# Mutating a nanobody against an EthD domain protein

The target was an EthD domain-containing protein from Bacteroidota, and the sequence used may be just one domain of it. The site combined a helical face with a neighboring loop and strand, offering both hydrophobic side chains and exposed backbone.

Target sequence: MIKFTFLVQKLPGMSLDEFVDYHKNKHAPLFCSIPETELYVRKYVVNHPIVAEGFPKPIYDAVVEISFDSFEDFNTFFSSENYLTKVHPDEPNFFDTSNYIAMANNETVVKAGA

Starting nanobody (VHH): QVQLVESGGGLVQAGDSLTLSCAASGRTDSIKVMGWFRQHPGKEREFVASIIWSNGYTYYADSVKGRFTISRDDVKNMVYLQMNSLKPEDTAVYYCAASLFVPGMESPNNFAYWGQGTQVTVSS

Predicted structure:
């Protein structure tokens, strides 16, 4: 299983609250609405860093985790017509598409959750 | 093990056209996206255009949409940038780039392979 990690910053003119709301209530449902998500995506988690006392302000406004069975499924999903024509065009509505970071990961579970 | 070589840059006047070319060689069968980025003096690289190799879909920065066209020749492993109606603000070093995966194709952070860059200078 390959985990894709996506680090994004919100649009400069968008408040953090607006960004989080758009991500959770517009973009994530749109991502889930296409048939390819059910076929290829095994897990989809959106993390929104918080301002915590004693920690520096987060550099990124979202950390997205998307899991696939293989690199082939990952590439098939992200080059699919519905992703490219329906999901990808929504990305510039809420985050800076010019500076985000995407990486593929092998996940090792060192301690399982409770 | 993917090499990219740009050509076609130069000095032109505002309103002129140029075509940039990028030749890909080496292990090109794994390329999923080819793109053009540019770097203005003192600034970071910015997205210009990209093309998805498998289906030919193209994407453009707003600042060049309607003026620039990215195209490919998948037999020759070439990608082109046709630049029309050039403006002084298009003056930059233009880089060809290749990625082995599609996500992040508007961000230079997600491209592993880069050409040396070719200077485009547009005088008023």
């Amino acid at each position: 299983m390959i985990k894709f990690t996506f680090l994004v910053q919100k649009l400069p003119g968008m408040s953090l609250d607006e960004f989080v709301d758009y991500h959770k209530n517009k973009h994530a449902p749109l991502f889930c609405s296409i048939p390819e998500t059910e076929l290829y995506v095994r897990k989809y988690v959106v993390n929104h860093p918080i301002v915590a006392e004693g920690f520096p302000k987060p550099i990124y406004d979202a950390v997205v985790e998307i899991s696939f069975d293989s690199f082939e499924d990952f590439n098939t999903f992200f080059s699919s017509e519905n992703y490219l024509t329906k999901v990808h065009p929504d990305e510039p509505n809420f985050f800076d598409t010019s500076n985000y970071i995407a990486m593929a990961n092998n996940e090792t579970v060192v301690k399982a959750g409770a | 093990q993917v090499q990219l070589v740009e050509s076609g840059g130069g000095l032109v006047q505002a309103g002129d056209s140029l075509t940039l070319s990028c030749a890909a060689s080496g292990r090109t069968d794994s390329i999923k996206v080819m793109g053009w980025f540019r770097q203005h003096p003192g600034k970071e690289r910015e997205f210009v255009a990209s093309i998805i190799w498998s289906n030919g879909y193209t994407y453009y920065a707003d600042s060049v949409k309607g003026r620039f066209t990215i195209s490919r020749d998948d037999v020759k492993n070439m990608v082109y940038l046709q630049m029309n109606s050039l403006k002084p603000e298009d003056t930059a070093v233009y880089y060809c780039a290749a990625s082995l995966f599609v996500p992040g194709m508007e961000s230079p952070n997600n491209f592993a392979y880069w050409g040396q860059g070719t200077q485009v200078t547009v005088s008023s």

All structures and outcomes here were computed, and none was measured. Numbering is sequential along each chain rather than by an antibody scheme.

In the starting model, the binder's CDR2 lay against target Glu81, Leu84 and His88, while CDR3 ran from target Phe74 and Phe78 to the Thr97–Ala102 stretch. Each step was compared with the baseline, meaning the best design up to that point.

## Step 1: N55M

Binder Asn55, in CDR2, only grazed target Ser79 and Leu84. Methionine left predicted binding about level and was not kept. It rested against target Glu81 and Leu84, but this extra packing was perhaps too peripheral to matter.

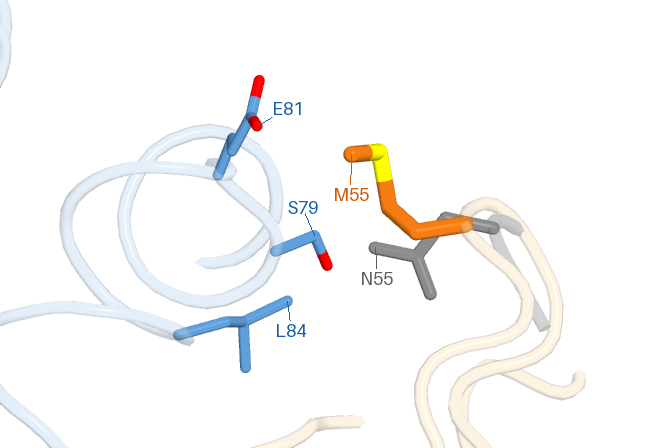
N55M, with the old side chain in gray, the new one in orange, and target Ser79, Glu81 and Leu84 in blue. These views use one predicted model apiece and draw its polar contacts as dashes; some don't hold up in repeat predictions, and the text doesn't count them.

## Step 2: Y57D/F101G

In CDR2, binder Tyr57 hydrogen-bonded to target Glu81 and leaned on Leu84; in CDR3, Phe101 met target Phe74. The result was a large predicted loss, with no reliable binding pose. Removing the rings probably cost hydrophobic contact, and aspartate may have repelled target Glu81, but the effects could not be separated.

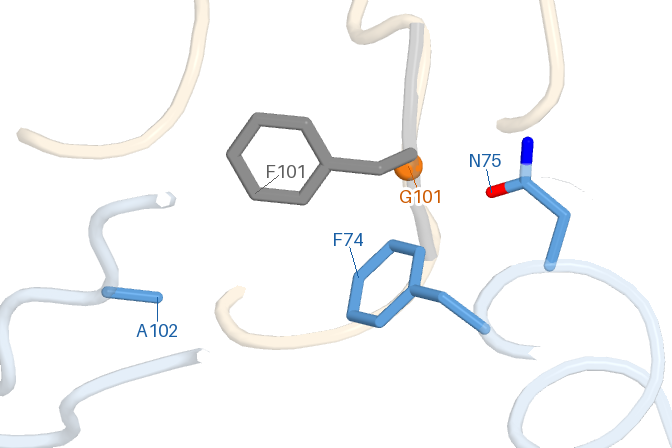
F101G beside target Phe74, Asn75 and Ala102.

## Step 3: G104M

The backbone of binder Gly104, in CDR3, hydrogen-bonded to target Tyr100. Adding a side chain brought a predicted loss. Methionine packed against that tyrosine, but binder Met105, Ser107 and Asn109 all gave up contacts, suggesting that the loop needed glycine's small size or flexibility.

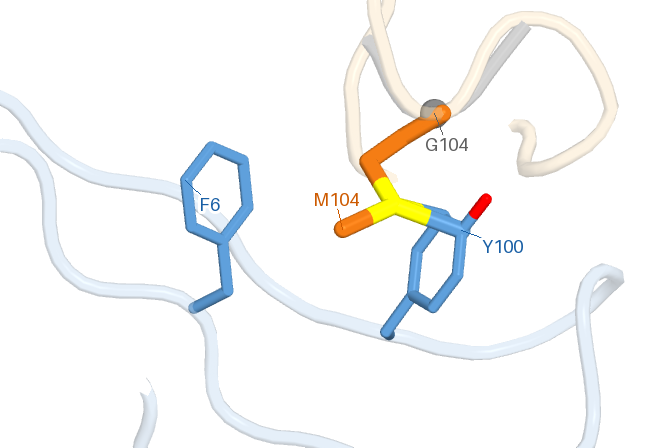
G104M with target Phe6 and Tyr100.

## Step 4: S107G/N110D

Binder Ser107 and Asn110, both in CDR3, hydrogen-bonded to the backbone of target Tyr100. The serine also touched target Asn99, while the asparagine lay on target Ile101 and bonded to the Ala102 backbone. A large predicted loss followed, and the nanobody could not be placed confidently. Glycine and aspartate lack side-chain hydrogen-bond donors, which may have undone this attachment.

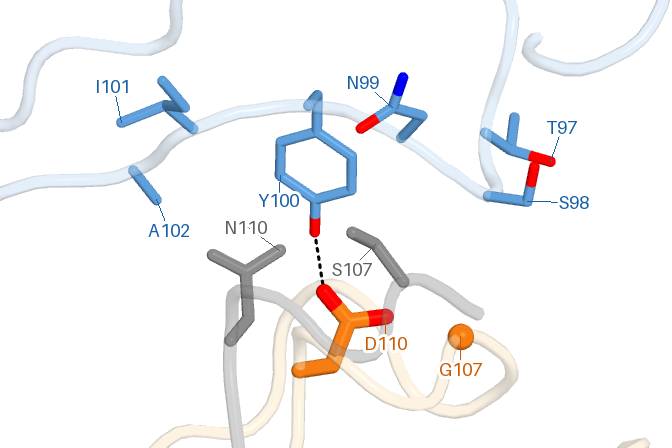
S107G/N110D along target Thr97 through Ala102.

## Step 5: V102G/N109D

Within CDR3, binder Val102 sat on target Phe78, and binder Asn109 touched target Ile101 and bonded to the Asn99 backbone. This pair produced a large predicted loss. No dependable pose emerged, so lost packing, a looser loop and the added charge were only candidate explanations.

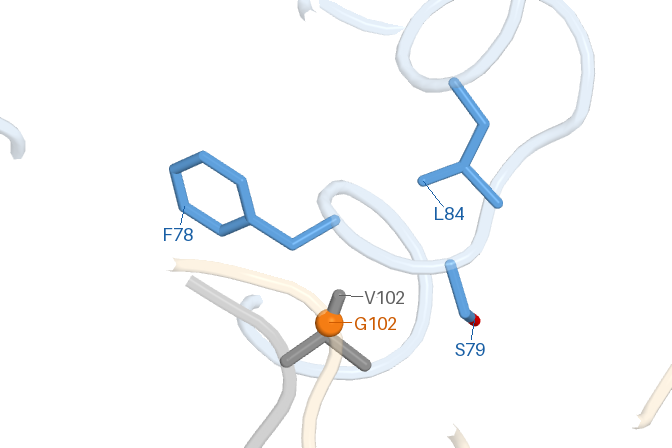
V102G near target Phe78, Ser79 and Leu84.

## Step 6: M105P

Binder Met105, in CDR3, rested against target His88. With proline the prediction was essentially unchanged, and the baseline stayed. Proline hardly reached the histidine and binder Asn109 lost a hydrogen bond, but extra packing by binder Phe101 and Val102 may have compensated.

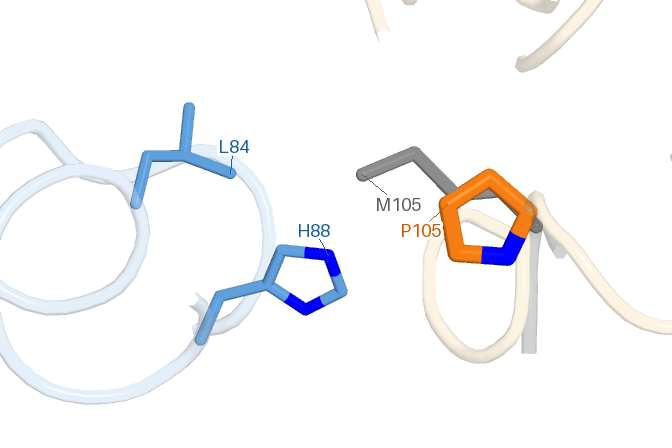
M105P beside target Leu84 and His88.

## Step 7: S54M/N110I

Binder Ser54, in CDR2, brushed target Ser79, whereas binder Asn110 bonded to the target backbone at Tyr100 and Ala102. Together the mutations gave a predicted loss. Methionine made no closer contact, and isoleucine only skimmed the asparagine's former partners. The missing hydrogen bonds were the likelier cause, although neither mutation was tested alone.

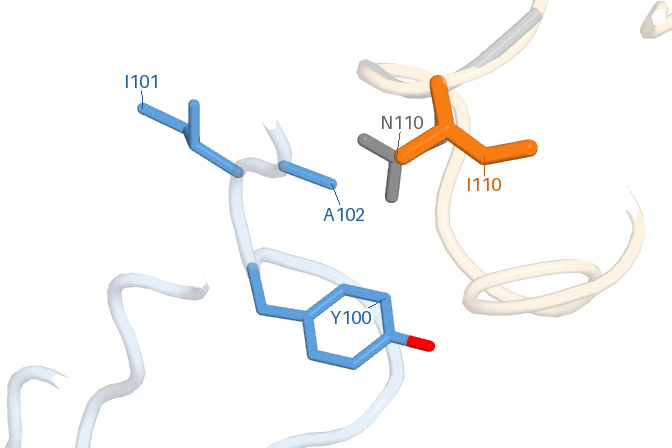
N110I with target Tyr100, Ile101 and Ala102.

## Step 8: Y57T/P103E

Binder Tyr57 contacted target Glu81 and Leu84, and CDR3's Pro103 lay against target Phe74 and Phe78. The outcome was a predicted loss. Threonine kept only a faint touch on target Leu84. Glutamate reached further, adding target Phe6 and hydrogen bonds to Tyr83 and Tyr100, but came close to target Glu91. Placing a charge among aromatic rings and near a like charge may have outweighed those bonds, and the shorter CDR2 side chain could also have contributed.

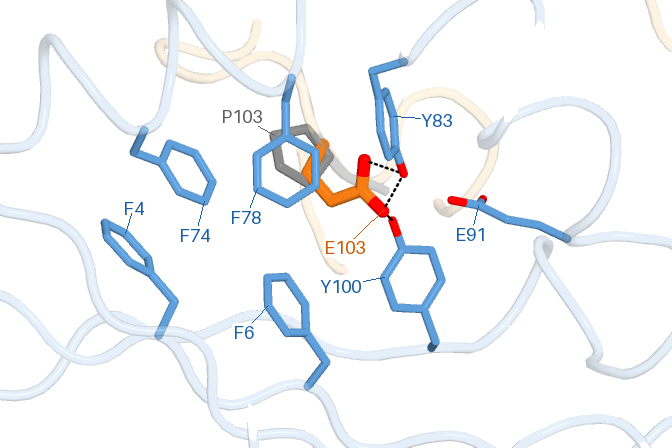
P103E among target Phe6, Phe74, Phe78, Tyr83, Glu91 and Tyr100.

## Step 9: F101R/N109H

Binder Phe101 touched target Phe74, while binder Asn109 engaged target Ile101 and the Asn99 backbone. Replacing both caused a large predicted loss. Arginine still met target Phe74 and bonded to the Ala102 backbone, and histidine bonded to target Asn99. These contacts did not explain so steep a drop, though partly burying arginine's charge may have been costly.

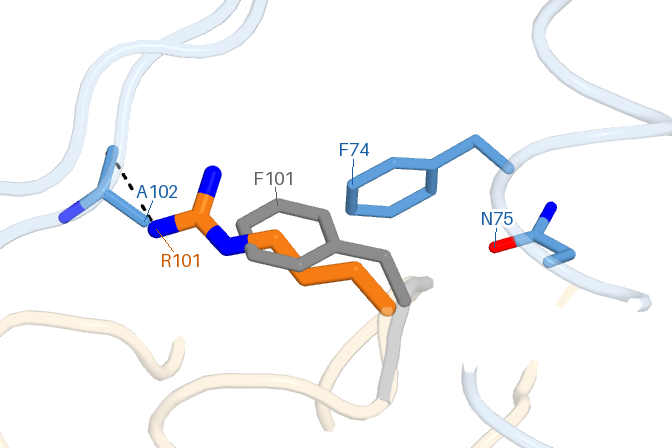
F101R near target Phe74, Asn75 and Ala102.

## Step 10: F101E/V102A

Binder Phe101 and Val102 covered target Phe74 and Phe78, respectively. Here the predicted loss was large, leaving no trustworthy pose. A carboxylate would be a poor partner for a phenylalanine patch, but this step alone could not separate it from the shortened valine.

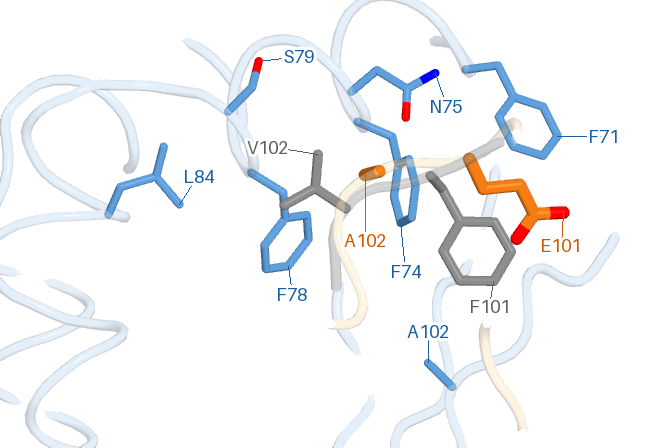
F101E/V102A laid onto the earlier design's pose, with target Phe71, Phe74, Asn75 and Phe78.

## Step 11: N110W

Binder Asn110 held the target backbone at Tyr100 and Ala102. Tryptophan, introduced alone, led to a predicted loss. Its ring packed against target Phe6, Tyr100 and Ala102, but the asparagine's hydrogen bonds disappeared, as did those from binder Ser107 and Asn109. Bulk apparently could not replace that polar network.

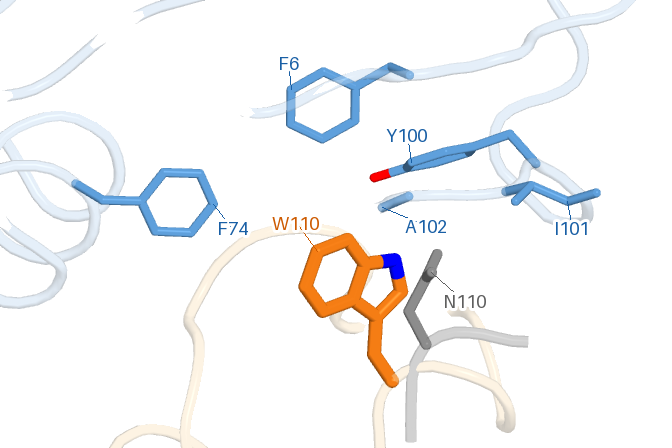
N110W among target Phe6, Phe74, Tyr100, Ile101 and Ala102.

## Step 12: S107N

Binder Ser107 touched target Asn99 and bonded to the Tyr100 backbone. Asparagine delivered a predicted gain, and this design became the baseline.

The new side chain kept the backbone bond and packed against target Ser98 and Tyr100. Elsewhere, binder Ile52 and Val102 gained contact with the target helix around Ser79, while binder Asn109 and Asn110 lost some earlier interactions. The longer polar side chain may have seated the whole loop more favorably.

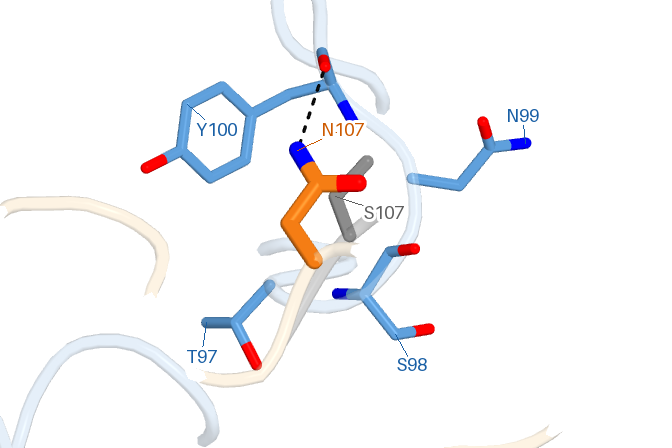
S107N beside target Thr97, Ser98, Asn99 and Tyr100.

## Step 13: F101I/P103L

In the new baseline, binder Phe101 met target Phe71 and Phe74, and binder Pro103 met target Phe74 and Phe78. The pair earned a predicted gain, and both mutations were carried forward with S107N.

Isoleucine retained target Phe74, while leucine kept proline's partners and added target Phe6. Leucine plausibly filled this aromatic cluster without the charge that glutamate had brought in step 8, although the gain could not be assigned to either mutation alone.

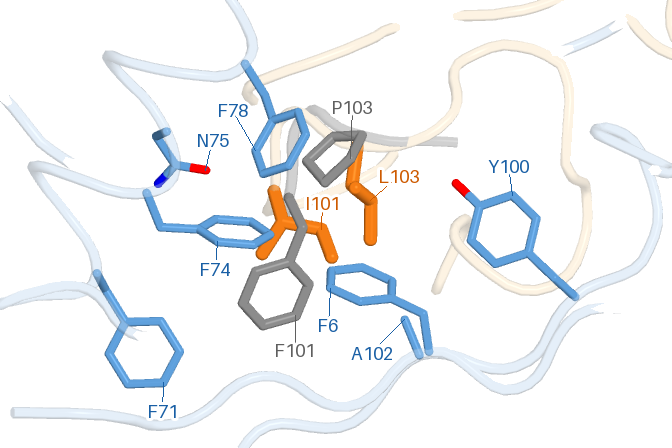
F101I/P103L with target Phe6, Phe71, Phe74 and Phe78.

## Step 14: L103V/N109S

Binder Leu103 contacted target Phe6, Phe74 and Phe78, and binder Asn109 now bonded to target Asn99 and the Tyr100 backbone. Shortening both resulted in a large predicted loss. Valine reached the same rings, but serine had no stable contact, and binder Glu106 lost its bond to target His88. That pointed toward the polar contacts, without excluding looser packing by valine.

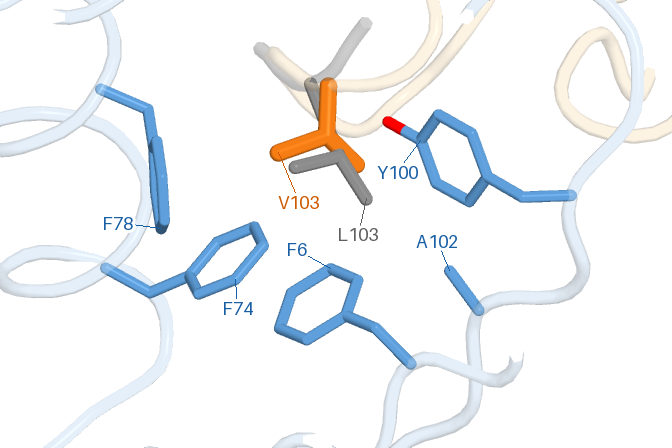
L103V among target Phe6, Phe74, Phe78, Tyr100 and Ala102.

## Step 15: N109L/N110W

Binder Asn109 bonded to target Asn99, and both it and binder Asn110 bonded to target Tyr100. A large predicted loss came with the hydrophobic replacements. Leucine scarcely met target Tyr100, tryptophan rested on target Ala102, and binder Glu106 let go of target His88 and Thr97. As in step 11, the disruption seemed to spread along the loop.

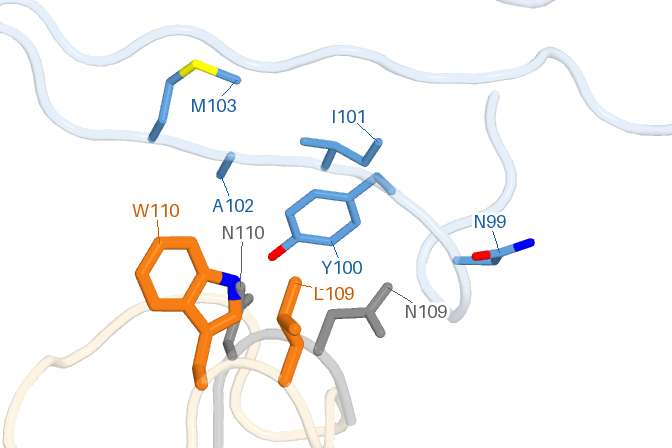
N109L/N110W along target Asn99 through Met103.

## Step 16: E106T

Binder Glu106, in CDR3, hydrogen-bonded to target His88 and Thr97, despite lying near the like charge of target Glu91. This single mutation was enough for a large predicted loss. Threonine only brushed target Thr97 and Ser98. Glutamate's reach and hydrogen bonds were apparently worth much more than any relief from repulsion.

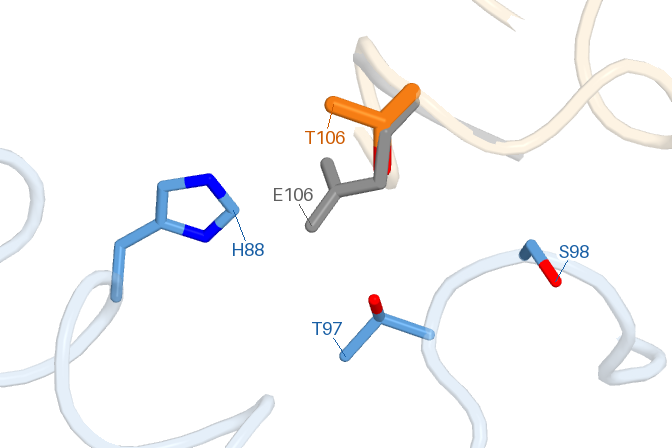
E106T with target His88, Thr97 and Ser98.

## Step 17: N55T/Y57I

In this baseline, binder Asn55 bonded to the backbone of target Ser79, while binder Tyr57 packed against target Leu84 and bonded to its backbone. The design took a large predicted loss. Threonine made no lasting contact, isoleucine barely reached target Leu84, and binder Ile52 and Val102 lost some packing. The beta-branched replacements probably lacked the geometry to hold CDR2 against the helices.

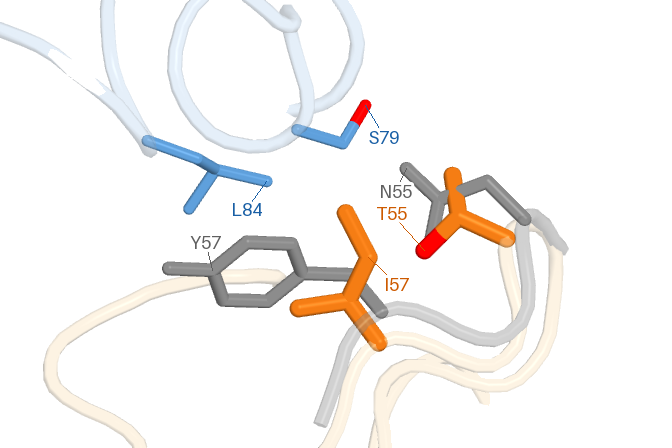
N55T/Y57I beside target Ser79 and Leu84.

## Step 18: Y57R/N109G

Binder Tyr57 held target Leu84, and binder Asn109 held target Asn99 and Tyr100. Changing them gave a large predicted loss. Arginine formed a salt bridge with target Glu81 and still touched Leu84, but glycine had no steady partner, and binder Ile52, Tyr59 and Val102 shed contacts. The salt bridge presumably could not offset those losses.

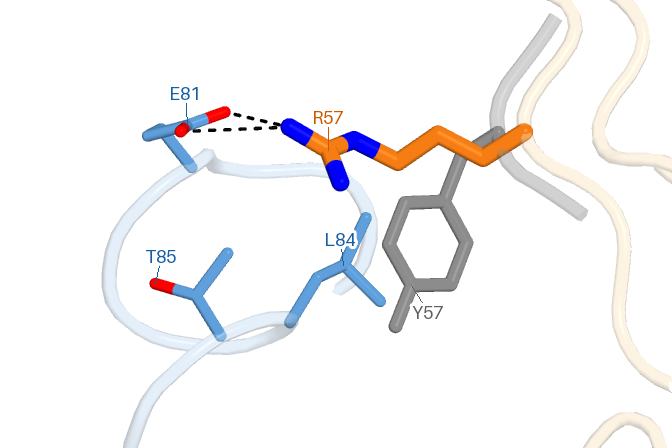
Y57R near target Glu81, Leu84 and Thr85.

## Step 19: V102A/M105L

Binder Val102 packed against target Asn75, Phe78 and Ser79, with its backbone bonded to Asn75; binder Met105 had no persistent contact in this baseline. The result was a predicted gain, and both mutations were kept.

Alanine preserved everything except the contact with target Ser79, and leucine lightly touched target Leu84 and His88. These contacts offered no clear reason for the gain. Alanine's acceptance here did suggest that F101E was the main problem in step 10, though the backgrounds differed.

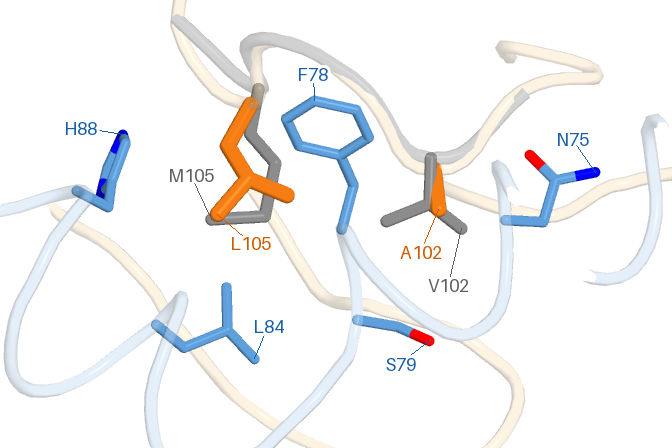
V102A/M105L with target Asn75, Phe78, Ser79, Leu84 and His88.

## The resulting design: F101I/V102A/P103L/M105L/S107N

The best design came from step 19 and showed a large predicted gain over the start. All its mutations lay in CDR3, and its interface was modelled with confidence.

Final sequence: QVQLVESGGGLVQAGDSLTLSCAASGRTDSIKVMGWFRQHPGKEREFVASIIWSNGYTYYADSVKGRFTISRDDVKNMVYLQMNSLKPEDTAVYYCAASLIALGLENPNNFAYWGQGTQVTVSS

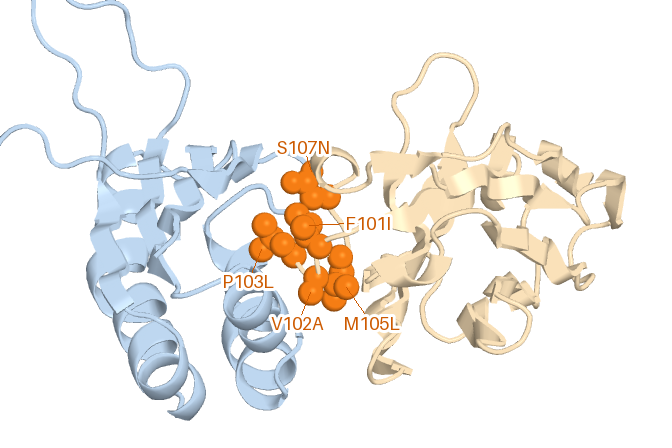
The whole final complex, with the target in pale blue, the binder in pale orange and the side chains that differ from the start as orange spheres.

## What this target wants from a binder

Against target Phe6, Phe74 and Phe78, the predictions favored uncharged, hydrophobic side chains: binder Ile101, Ala102 and Leu103, followed by Gly104 with its backbone bond to target Tyr100. Every design with a charge at binder position 101 or 103 lost ground, although each carried a second mutation.

Along target Thr97 to Tyr100, they favored hydrogen bonding from binder Asn107, Asn109 and Asn110, with Glu106 bridging to target His88. Single mutations supported the choices at 106, 107 and 110, while the case for Asn109 rested on pairs. Binder position 105 was more tolerant. On the helical face, the favored CDR2 kept Asn55 and Tyr57 bonded to target backbone, supported by packing from binder Ile52 and Tyr59, although methionine at 55 had been neutral early on.

The changes to avoid, by these predictions, were charge in the aromatic cluster, bulk at binder position 104, shortening Glu106, replacing Tyr57, and trading the CDR3 asparagines' hydrogen bonds for hydrophobic packing.